# Nanobody substitutions against PqqD

The target is coenzyme PQQ synthesis protein D (PqqD) from Victivallis vadensis.

Target sequence: MKPKLTVMFREEPDRTGFLFDMDSGASVVLNRTGCFLWKLLEAGTPPGELPGRLAEACGGALPPSAAAETEAFLNSLRQGGWIGE

Starting nanobody (VHH), numbered sequentially along the chain: QVQLQESGGGLVQAGGSLRLSCAASEHIFGLLAMGWFRQAPGKEREFVAAIRVEDGKTYYADSVKGRFTISRDNAKRTQYLQMSSLKPEDTAVYYCAALGPPPGGRRYDFRSYWGQGTQVTVSS

This is the structural model for those sequences.
């Protein structure tokens, strides 16, 4: 699972950000967690490792729903056309 | 209004090289990326290459990796596509693209800008 080649990411100083598809012109705003996860996807991190990496970044104090929220985020990326094959 | 202009297209023998240039008519504040797409007759437009302005990271379609190199000259508002080892299958109209906000646009109001295209023809 990896970003489409035409998708560009920009992070703001407050660690929110956005994605933009140069081909389609589509855009979406990402919150801080979304930006963190997106950067891991850009770096080639396997999706199964994402909840653990998020927990490490938060000192291990993630809510019990963190895995479900991670999967919902990944599904939203797929549905929005941000993921390549 | 920002306008992109391609140059450097033409006819070349298979195995040859061409360098495409794309210049922006004015500075694009907040420019995020520049790139190239191509469209052969009867086919859909396809991605070729892109360069991210922030860190210079480059992206290539698998069909051109190792043969094409994208680069950018920030001072001249120009990007380049060096094409080597050209094949007849590379024959297409090549379009320059840029990603950035319009003049006076809001922070998240990004647009794709497109050039008019330059023909590249690779003869066998």
């Amino acid at each position: 699972m990896k970003p489409k080649l035409t998708v560009m990411f920009r992070e703001e100083p407050d660690r929110t950000g956005f994605l933009f598809d140069m081909d389609s012109g589509a855009s979406v705003v990402l919150n801080r967690t979304g930006c963190f996860l997106w950067k891991l996807l850009e770096a080639g991190t396997p999706p199964g490792e994402l909840p653990g990496r998020l927990a490490e970044a938060c000192g291990g104090a993630l809510p019990p729903s963190a895995a479900a929220e991670t999967e919902a985020f990944l599904n939203s990326l797929r549905q929005g056309g941000w993921i390549g094959e | 209004q920002v306008q992109l202009q391609e140059s450097g297209g033409g006819l070349v023998q298979a195995g040859g090289s061409l360098r495409l240039s794309c210049a922006a008519s004015e500075h694009i504040f907040g420019l995020l990326a520049m790139g190239w797409f191509r469209q052969a007759p009867g086919k859909e437009r396809e991605f070729v290459a892109a360069i991210r302005v922030e860190d210079g990271k480059t992206y290539y379609a698998d069909s051109v990796k190792g043969r094409f190199t994208i680069s950018r000259d920030n001072a001249k508002r120009t990007q380049y596509l060096q094409m080597s080892s050209l094949k007849p299958e590379d024959t297409a109209v090549y379009y320059c693209a840029a990603l950035g906000p319009p003049p006076g646009g809001r922070r998240y109001d990004f647009r794709s800008y497109w050039g008019q295209g330059t023909q590249v023809t690779v003869s066998s």

All structures and binding effects here are computed estimates, and none has been tested experimentally.

## Step 1: R52G+K57G

Substitution set R52G+K57G; predicted standing against the starting design: far below it. In the binder's CDR2, R52 only grazes target F9 and K57 has no stable partner. With both as glycine, no reliable binding mode emerges. Such sparse contacts do not explain the drop, though two glycines may loosen the loop. The starting design remains the current lead.

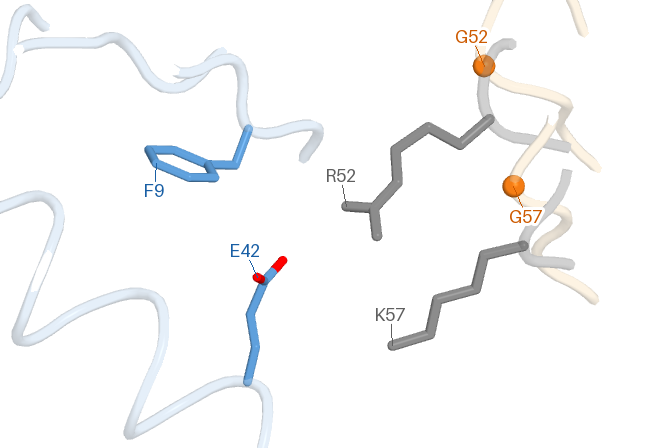
R52G+K57G near target F9 and E42, with old side chains in gray, new ones in orange and target residues in blue. Throughout, dashed lines are the polar contacts of just the one model drawn; the description keeps to bonds found in a majority of the models.

## Step 2: L32H+R107L

It would seem that L32H+R107L leaves predicted affinity much lower. In the current lead, CDR1 residue L32 rests on target M8 and R10, and CDR3 residue R107 forms a salt bridge with target E12. The variant cannot be placed with confidence. A polar ring in a packing position and the loss of a charge pair are both plausible causes, and neither substitution is kept.

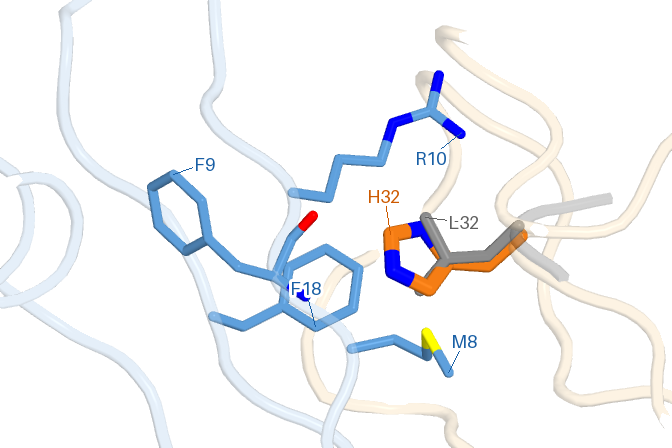
L32H laid onto the earlier design's pose, beside target M8, F9, R10 and F18.

## Step 3: Y59I+A97P

With Y59I+A97P applied, modelled binding is reduced. At CDR2 position 59, tyrosine lies against target M8, whereas isoleucine meets target L5 instead. Position 97, at the base of CDR3, skims target M22 either way. The cost may come from giving up M8 or from proline constraining the backbone. The current lead stays.

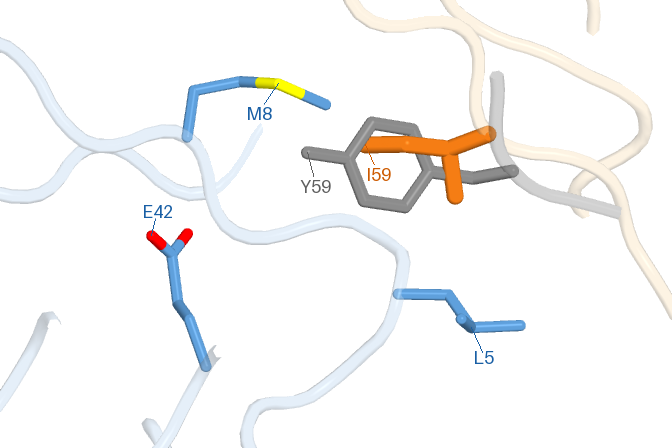
Y59I with target L5, M8 and E42.

## Step 4: Y108R+F110M

Y108R+F110M is evaluated for its effect on binding, and the prediction is favorable. In CDR3, Y108 lies against target E12 and F18, while R108 keeps only F18. M110 retains the phenylalanine's contacts with target F18 and F20 and also reaches target R10. The backbone of binder L31 gains a hydrogen bond to R10 as well.

Flexible methionine may fit this aromatic strand surface better than a rigid ring does, although the credit belongs to the pair. This variant becomes the current lead.

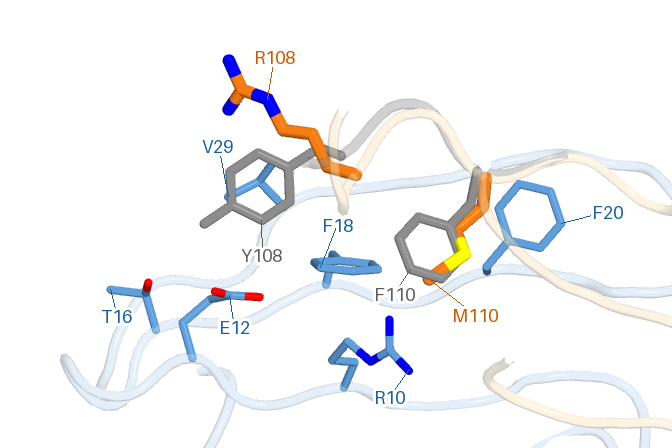
Y108R+F110M among target R10, E12, F18 and F20.

## Step 5: R111M+S112I

Substitution set R111M+S112I; predicted standing against the current lead: about level. CDR3 position 111 is at the fringe of target F20 with either side chain. S112 hydrogen-bonds to the backbone of target M22, and isoleucine replaces that bond with nonpolar contact to F20 and M22. The exchange may be roughly even, and it is not carried forward.

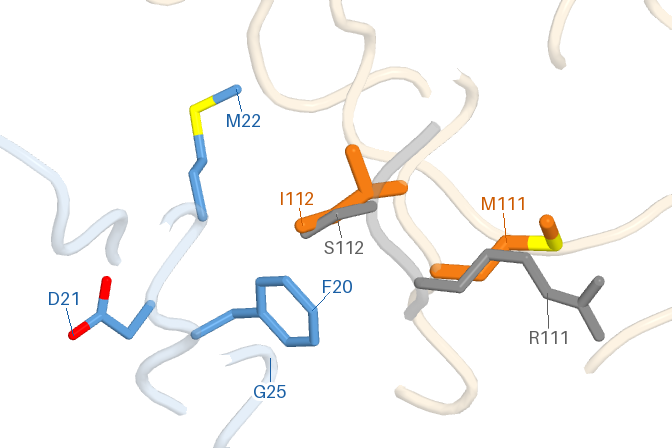
R111M+S112I beside target F20 and M22.

## Step 6: L99V+S112V

It would seem that L99V+S112V leaves predicted affinity higher. In CDR3, L99 touches target M8, F20 and M22, and the shorter valine keeps the last two. V112 gives up serine's hydrogen bond to the M22 backbone and settles against the same two residues.

Two compact side chains may share this hydrophobic patch comfortably. Isoleucine at 112 has the same partners in step 5 without a gain, so either size or the accompanying substitution probably matters. Both valines enter the current lead.

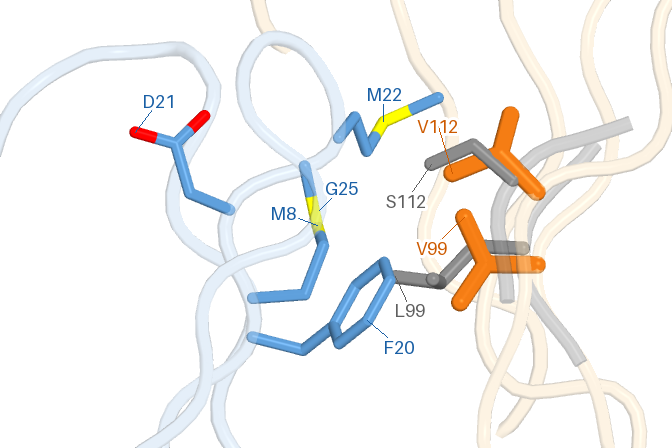
L99V+S112V with target M8, F20 and M22.

## Step 7: R52K+R111K

With R52K+R111K applied, binding is predicted to be maintained. In the current lead, binder R52 now forms a salt bridge with E42 on a target helix. Lysine instead hydrogen-bonds to the backbone of target F9, while position 111 stays marginal to target F20. A long, positive side chain at 52 apparently has more than one useful partner. Both arginines stay.

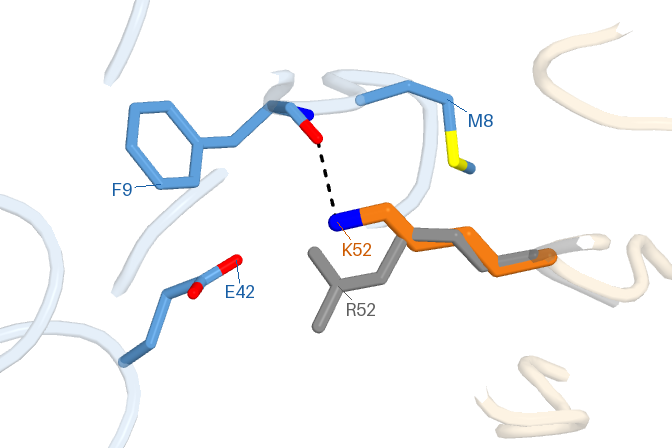
R52K near target M8, F9 and E42.

## Step 8: V99I+R107Y

V99I+R107Y is evaluated, and the predicted effect on binding is strongly unfavorable. Binder R107 lies along target R10, tolerating the like charge while pairing with target E12. Tyrosine keeps the R10 contact but cannot make the salt bridge. I99 still meets target F20 and M22, but binder V112 loses M22, perhaps through crowding.

Together with step 2, this suggests that the charge at 107 matters, though neither step isolates it. The current lead is unchanged.

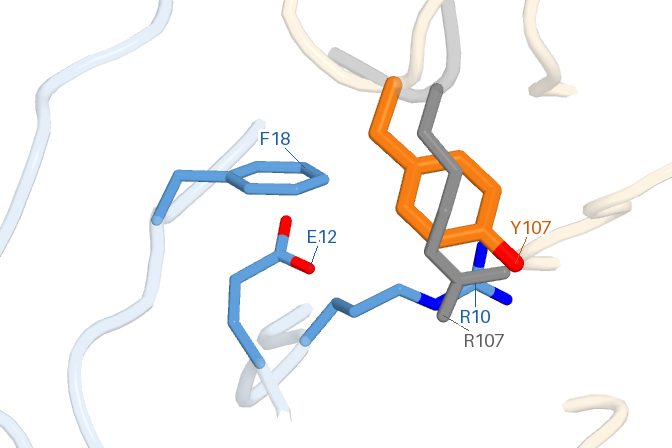
R107Y with target R10, E12 and F18.

## Step 9: M34V+R108M

Substitution set M34V+R108M; predicted standing against the current lead: roughly equal. CDR1 position 34 only brushes target M22 before and after. Binder R108 hydrogen-bonds to target T16 and leans on F18, while methionine keeps F18 and trades the bond for contact with target V29. A positive charge at 108 therefore appears dispensable. Neither substitution is retained.

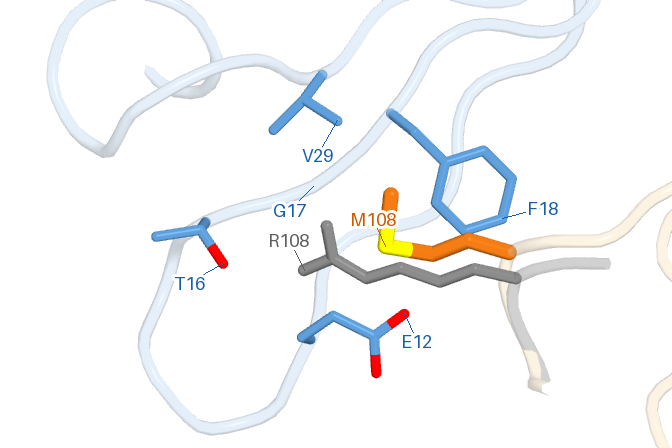
R108M near target T16, F18 and V29.

## Step 10: K57R+Y59H

It would seem that K57R+Y59H raises predicted affinity. In CDR2, K57 hardly reaches target E42, whereas arginine lies against it and hydrogen-bonds to its backbone. H59 keeps tyrosine's contact with target M8, adds contact with target L5 and forms a hydrogen bond to the L5 backbone.

Arginine's longer reach and histidine's ring nitrogens plausibly let CDR2 engage exposed backbone on the target. The pair is adopted into the current lead.

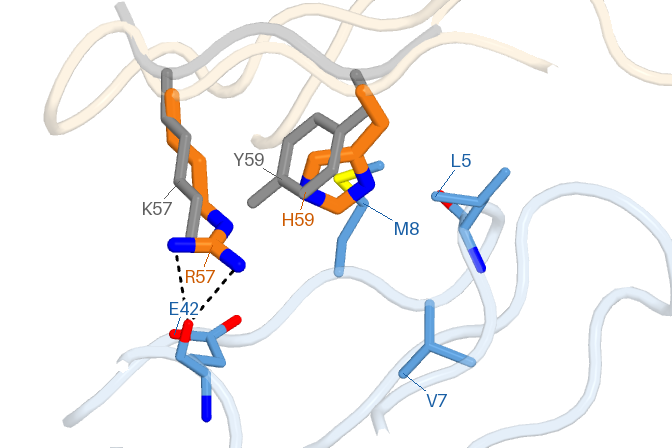
K57R+Y59H with target L5, V7, M8 and E42.

## Step 11: F29S+E54S

With F29S+E54S applied, modelled binding is essentially maintained. CDR1 position 29 has no lasting target contact as either residue. In CDR2, E54 is only at the edge of target R10, and serine loses even that. Neither side chain seems to contribute much, and the current lead stays.

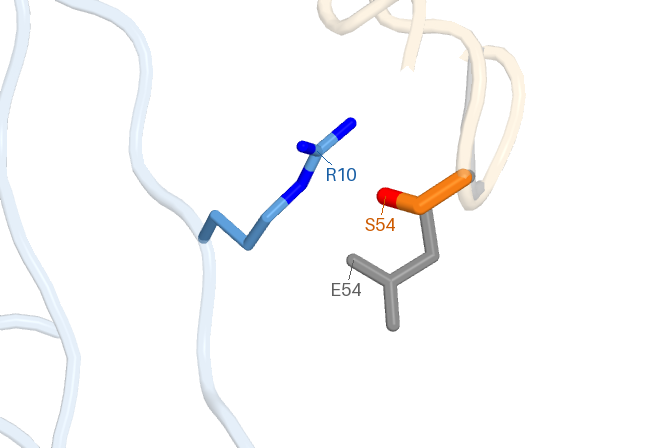
E54S near target R10.

## Step 12: G30W+G100A

G30W+G100A is evaluated for its effect on binding, and the prediction is neutral. CDR1 position 30 hydrogen-bonds to target R10 through its backbone, which tryptophan does just as glycine does. CDR3 position 100 remains without a partner. Elsewhere, binder R108 picks up a hydrogen bond to target T16 and binder R107 slips off R10. The added bulk finds no evident use and is not kept.

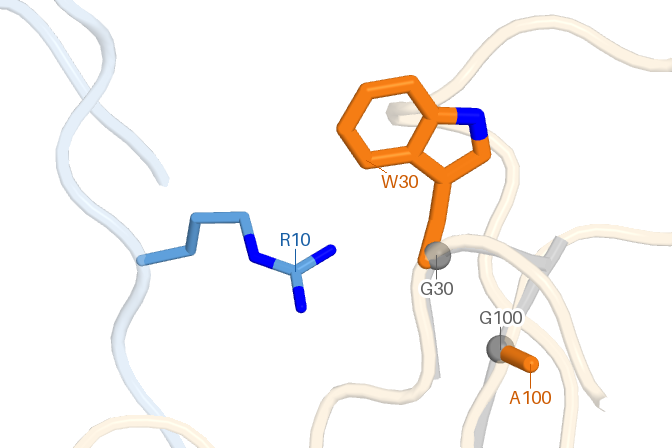
G30W+G100A with target R10.

## Step 13: F29S+A97V

Substitution set F29S+A97V; predicted standing against the current lead: about the same. Binder position 29 again makes no stable contact, and valine at 97 skims target M22 as alanine does. Binder R108 gains a salt bridge with target E12 without a clear benefit, possibly because R107 already pairs with it. The current lead carries on.

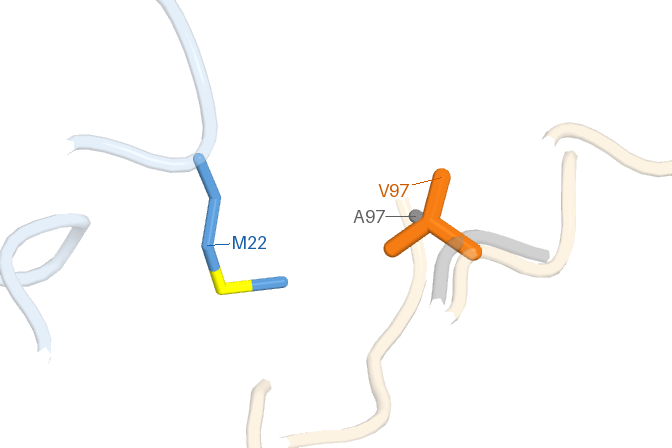
A97V beside target M22.

## Step 14: H59Y+M110Y

It would seem that H59Y+M110Y leaves predicted affinity far lower. Returning binder position 59 to tyrosine keeps target M8 but forfeits both the packing and the hydrogen bond at target L5. Y110 holds target F18 and F20, as methionine does, and adds a hydrogen bond to target R10. However, binder G30 and L31 lose their backbone bonds to R10, and binder A50 leaves target M22.

The tyrosine at 110 may draw R10 away from CDR1, and a new salt bridge between binder R57 and target E42 does not make up the loss. Both substitutions are dropped.

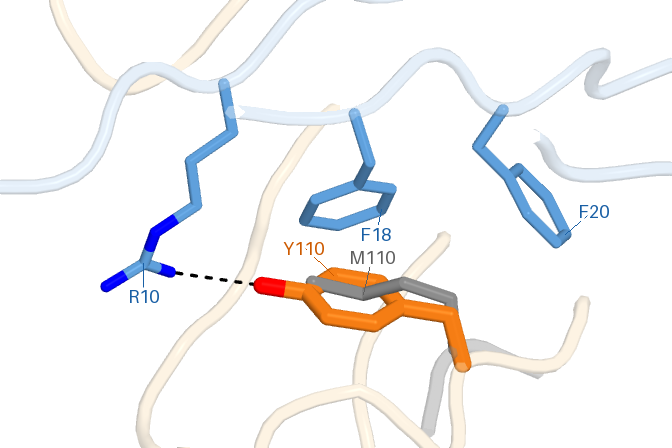
M110Y with target R10, F18 and F20.

## Step 15: L31F+R108H

With L31F+R108H applied, binding is predicted to be reduced. In CDR1, F31 preserves leucine's backbone hydrogen bond to target R10, and in CDR3, H108 touches target F18 as arginine does. These unchanged contacts leave the decline unexplained. The current lead keeps L31 and R108.

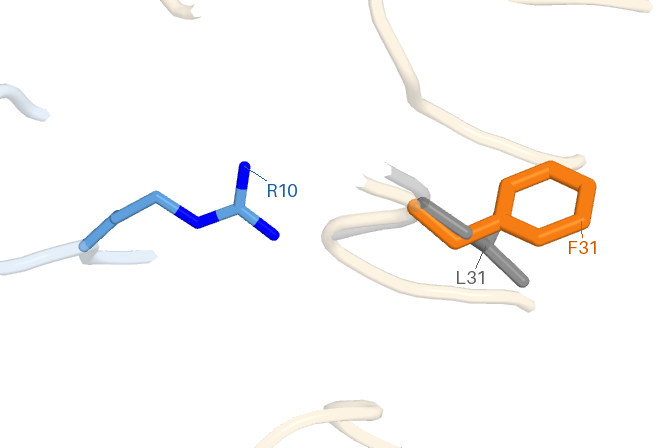
L31F near target R10.

## Step 16: L31W+H59Y

L31W+H59Y is evaluated, and the call on predicted binding is unfavorable. Binder W31 keeps the backbone bond to target R10, while Y59 again holds target M8 without L5, and binder A50 again loses target M22. Gaining a salt bridge from binder R57 to target E42 and a hydrogen bond from binder R108 to target T16 is not enough.

Both reversions at 59 fare poorly, which suggests that histidine is useful, but an aromatic residue at 31 also accompanies the decline in step 15. The current lead stands.

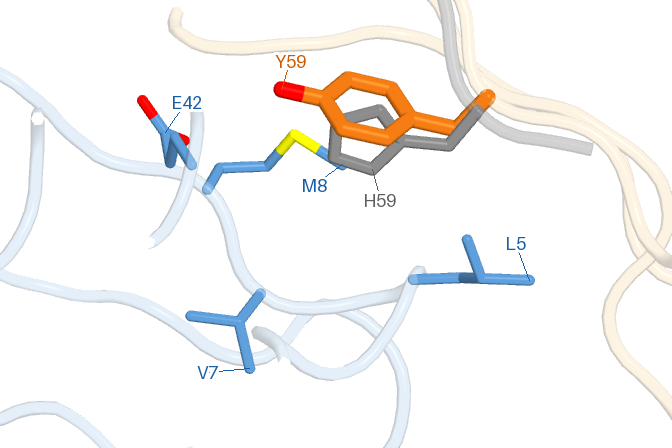
H59Y with target L5, V7, M8 and E42.

## Step 17: G30W+E54S

Substitution set G30W+E54S; predicted standing against the current lead: comparable. Binder W30 preserves the backbone bond to target R10, and S54 gives up glutamate's faint contact with it. As in step 12, binder R107 no longer rests on R10, so that contact seems expendable. Nothing is carried forward.

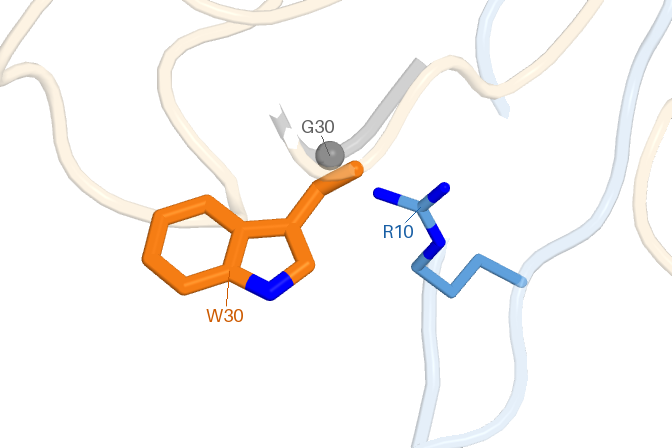
G30W beside target R10.

## Step 18: L32A+R52I

It would seem that L32A+R52I leaves predicted affinity much lower. Binder L32 spans target M8 and R10, but alanine reaches only M8. I52 loses arginine's salt bridge to target E42 and finds no replacement. Binder G30 and L31 also lose their bonds to R10, and binder R57 loses its bond to the E42 backbone.

New CDR3 contacts appear, from V99 to target M8, R107 to the backbone of target E11, and M110 to target R10. The binder may be shifting as CDR1 and CDR2 both loosen. The variant is set aside.

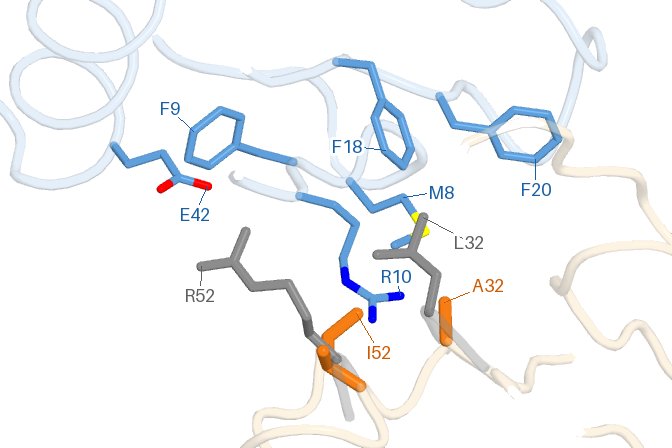
L32A+R52I with target M8, F9, R10 and E42.

## The resulting design

The best design overall is the one from step 10, carrying K57R+Y59H+L99V+Y108R+M110 in place of F110, together with S112V. It is predicted to bind far better than the starting nanobody, and its modelled interface is confident.

Final sequence: QVQLQESGGGLVQAGGSLRLSCAASEHIFGLLAMGWFRQAPGKEREFVAAIRVEDGRTHYADSVKGRFTISRDNAKRTQYLQMSSLKPEDTAVYYCAAVGPPPGGRRRDMRVYWGQGTQVTVSS

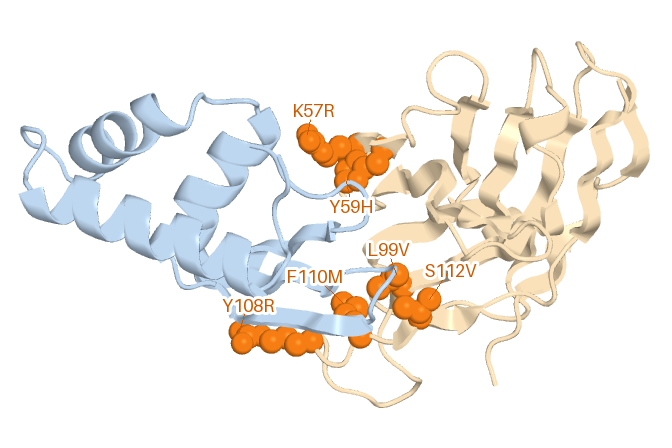
The whole final complex, with the target in pale blue, the binder in pale orange and the side chains that differ from the start as orange spheres.

## What this target wants from a binder

The predictions favor compact or flexible nonpolar side chains over target F18, F20 and M22: valines at binder positions 99 and 112, and methionine at 110. Position 108 also covers F18, with either arginine or methionine. Target M8 is met by binder L32, A33 and H59. The framework, never varied here, contributes F37 and F47 against the target loops at L5, T6, M22 and D23, while R45 forms a salt bridge with D23.

Around this core, the models favor positive side chains facing acidic ones: binder R107 toward target E12, and R52 and R57 toward target E42, with lysine tolerated at 52. Histidine at 59 suits the L5 backbone. Target R10 is best left hydrogen-bonded to the backbone of binder positions 30 and 31, with L32 alongside.

Changes to avoid, each seen only as part of a pair, are removing the charge at 52 or 107, replacing L32 with alanine or histidine, putting tyrosine at 110 or an aromatic residue at 31, and restoring tyrosine at 59. Isoleucine at 59 or 99 and proline at 97 also appear only in variants predicted to be weaker, as does histidine at 108. The substitutions tried at 29, 30, 34, 54, 100 and 111 make little predicted difference.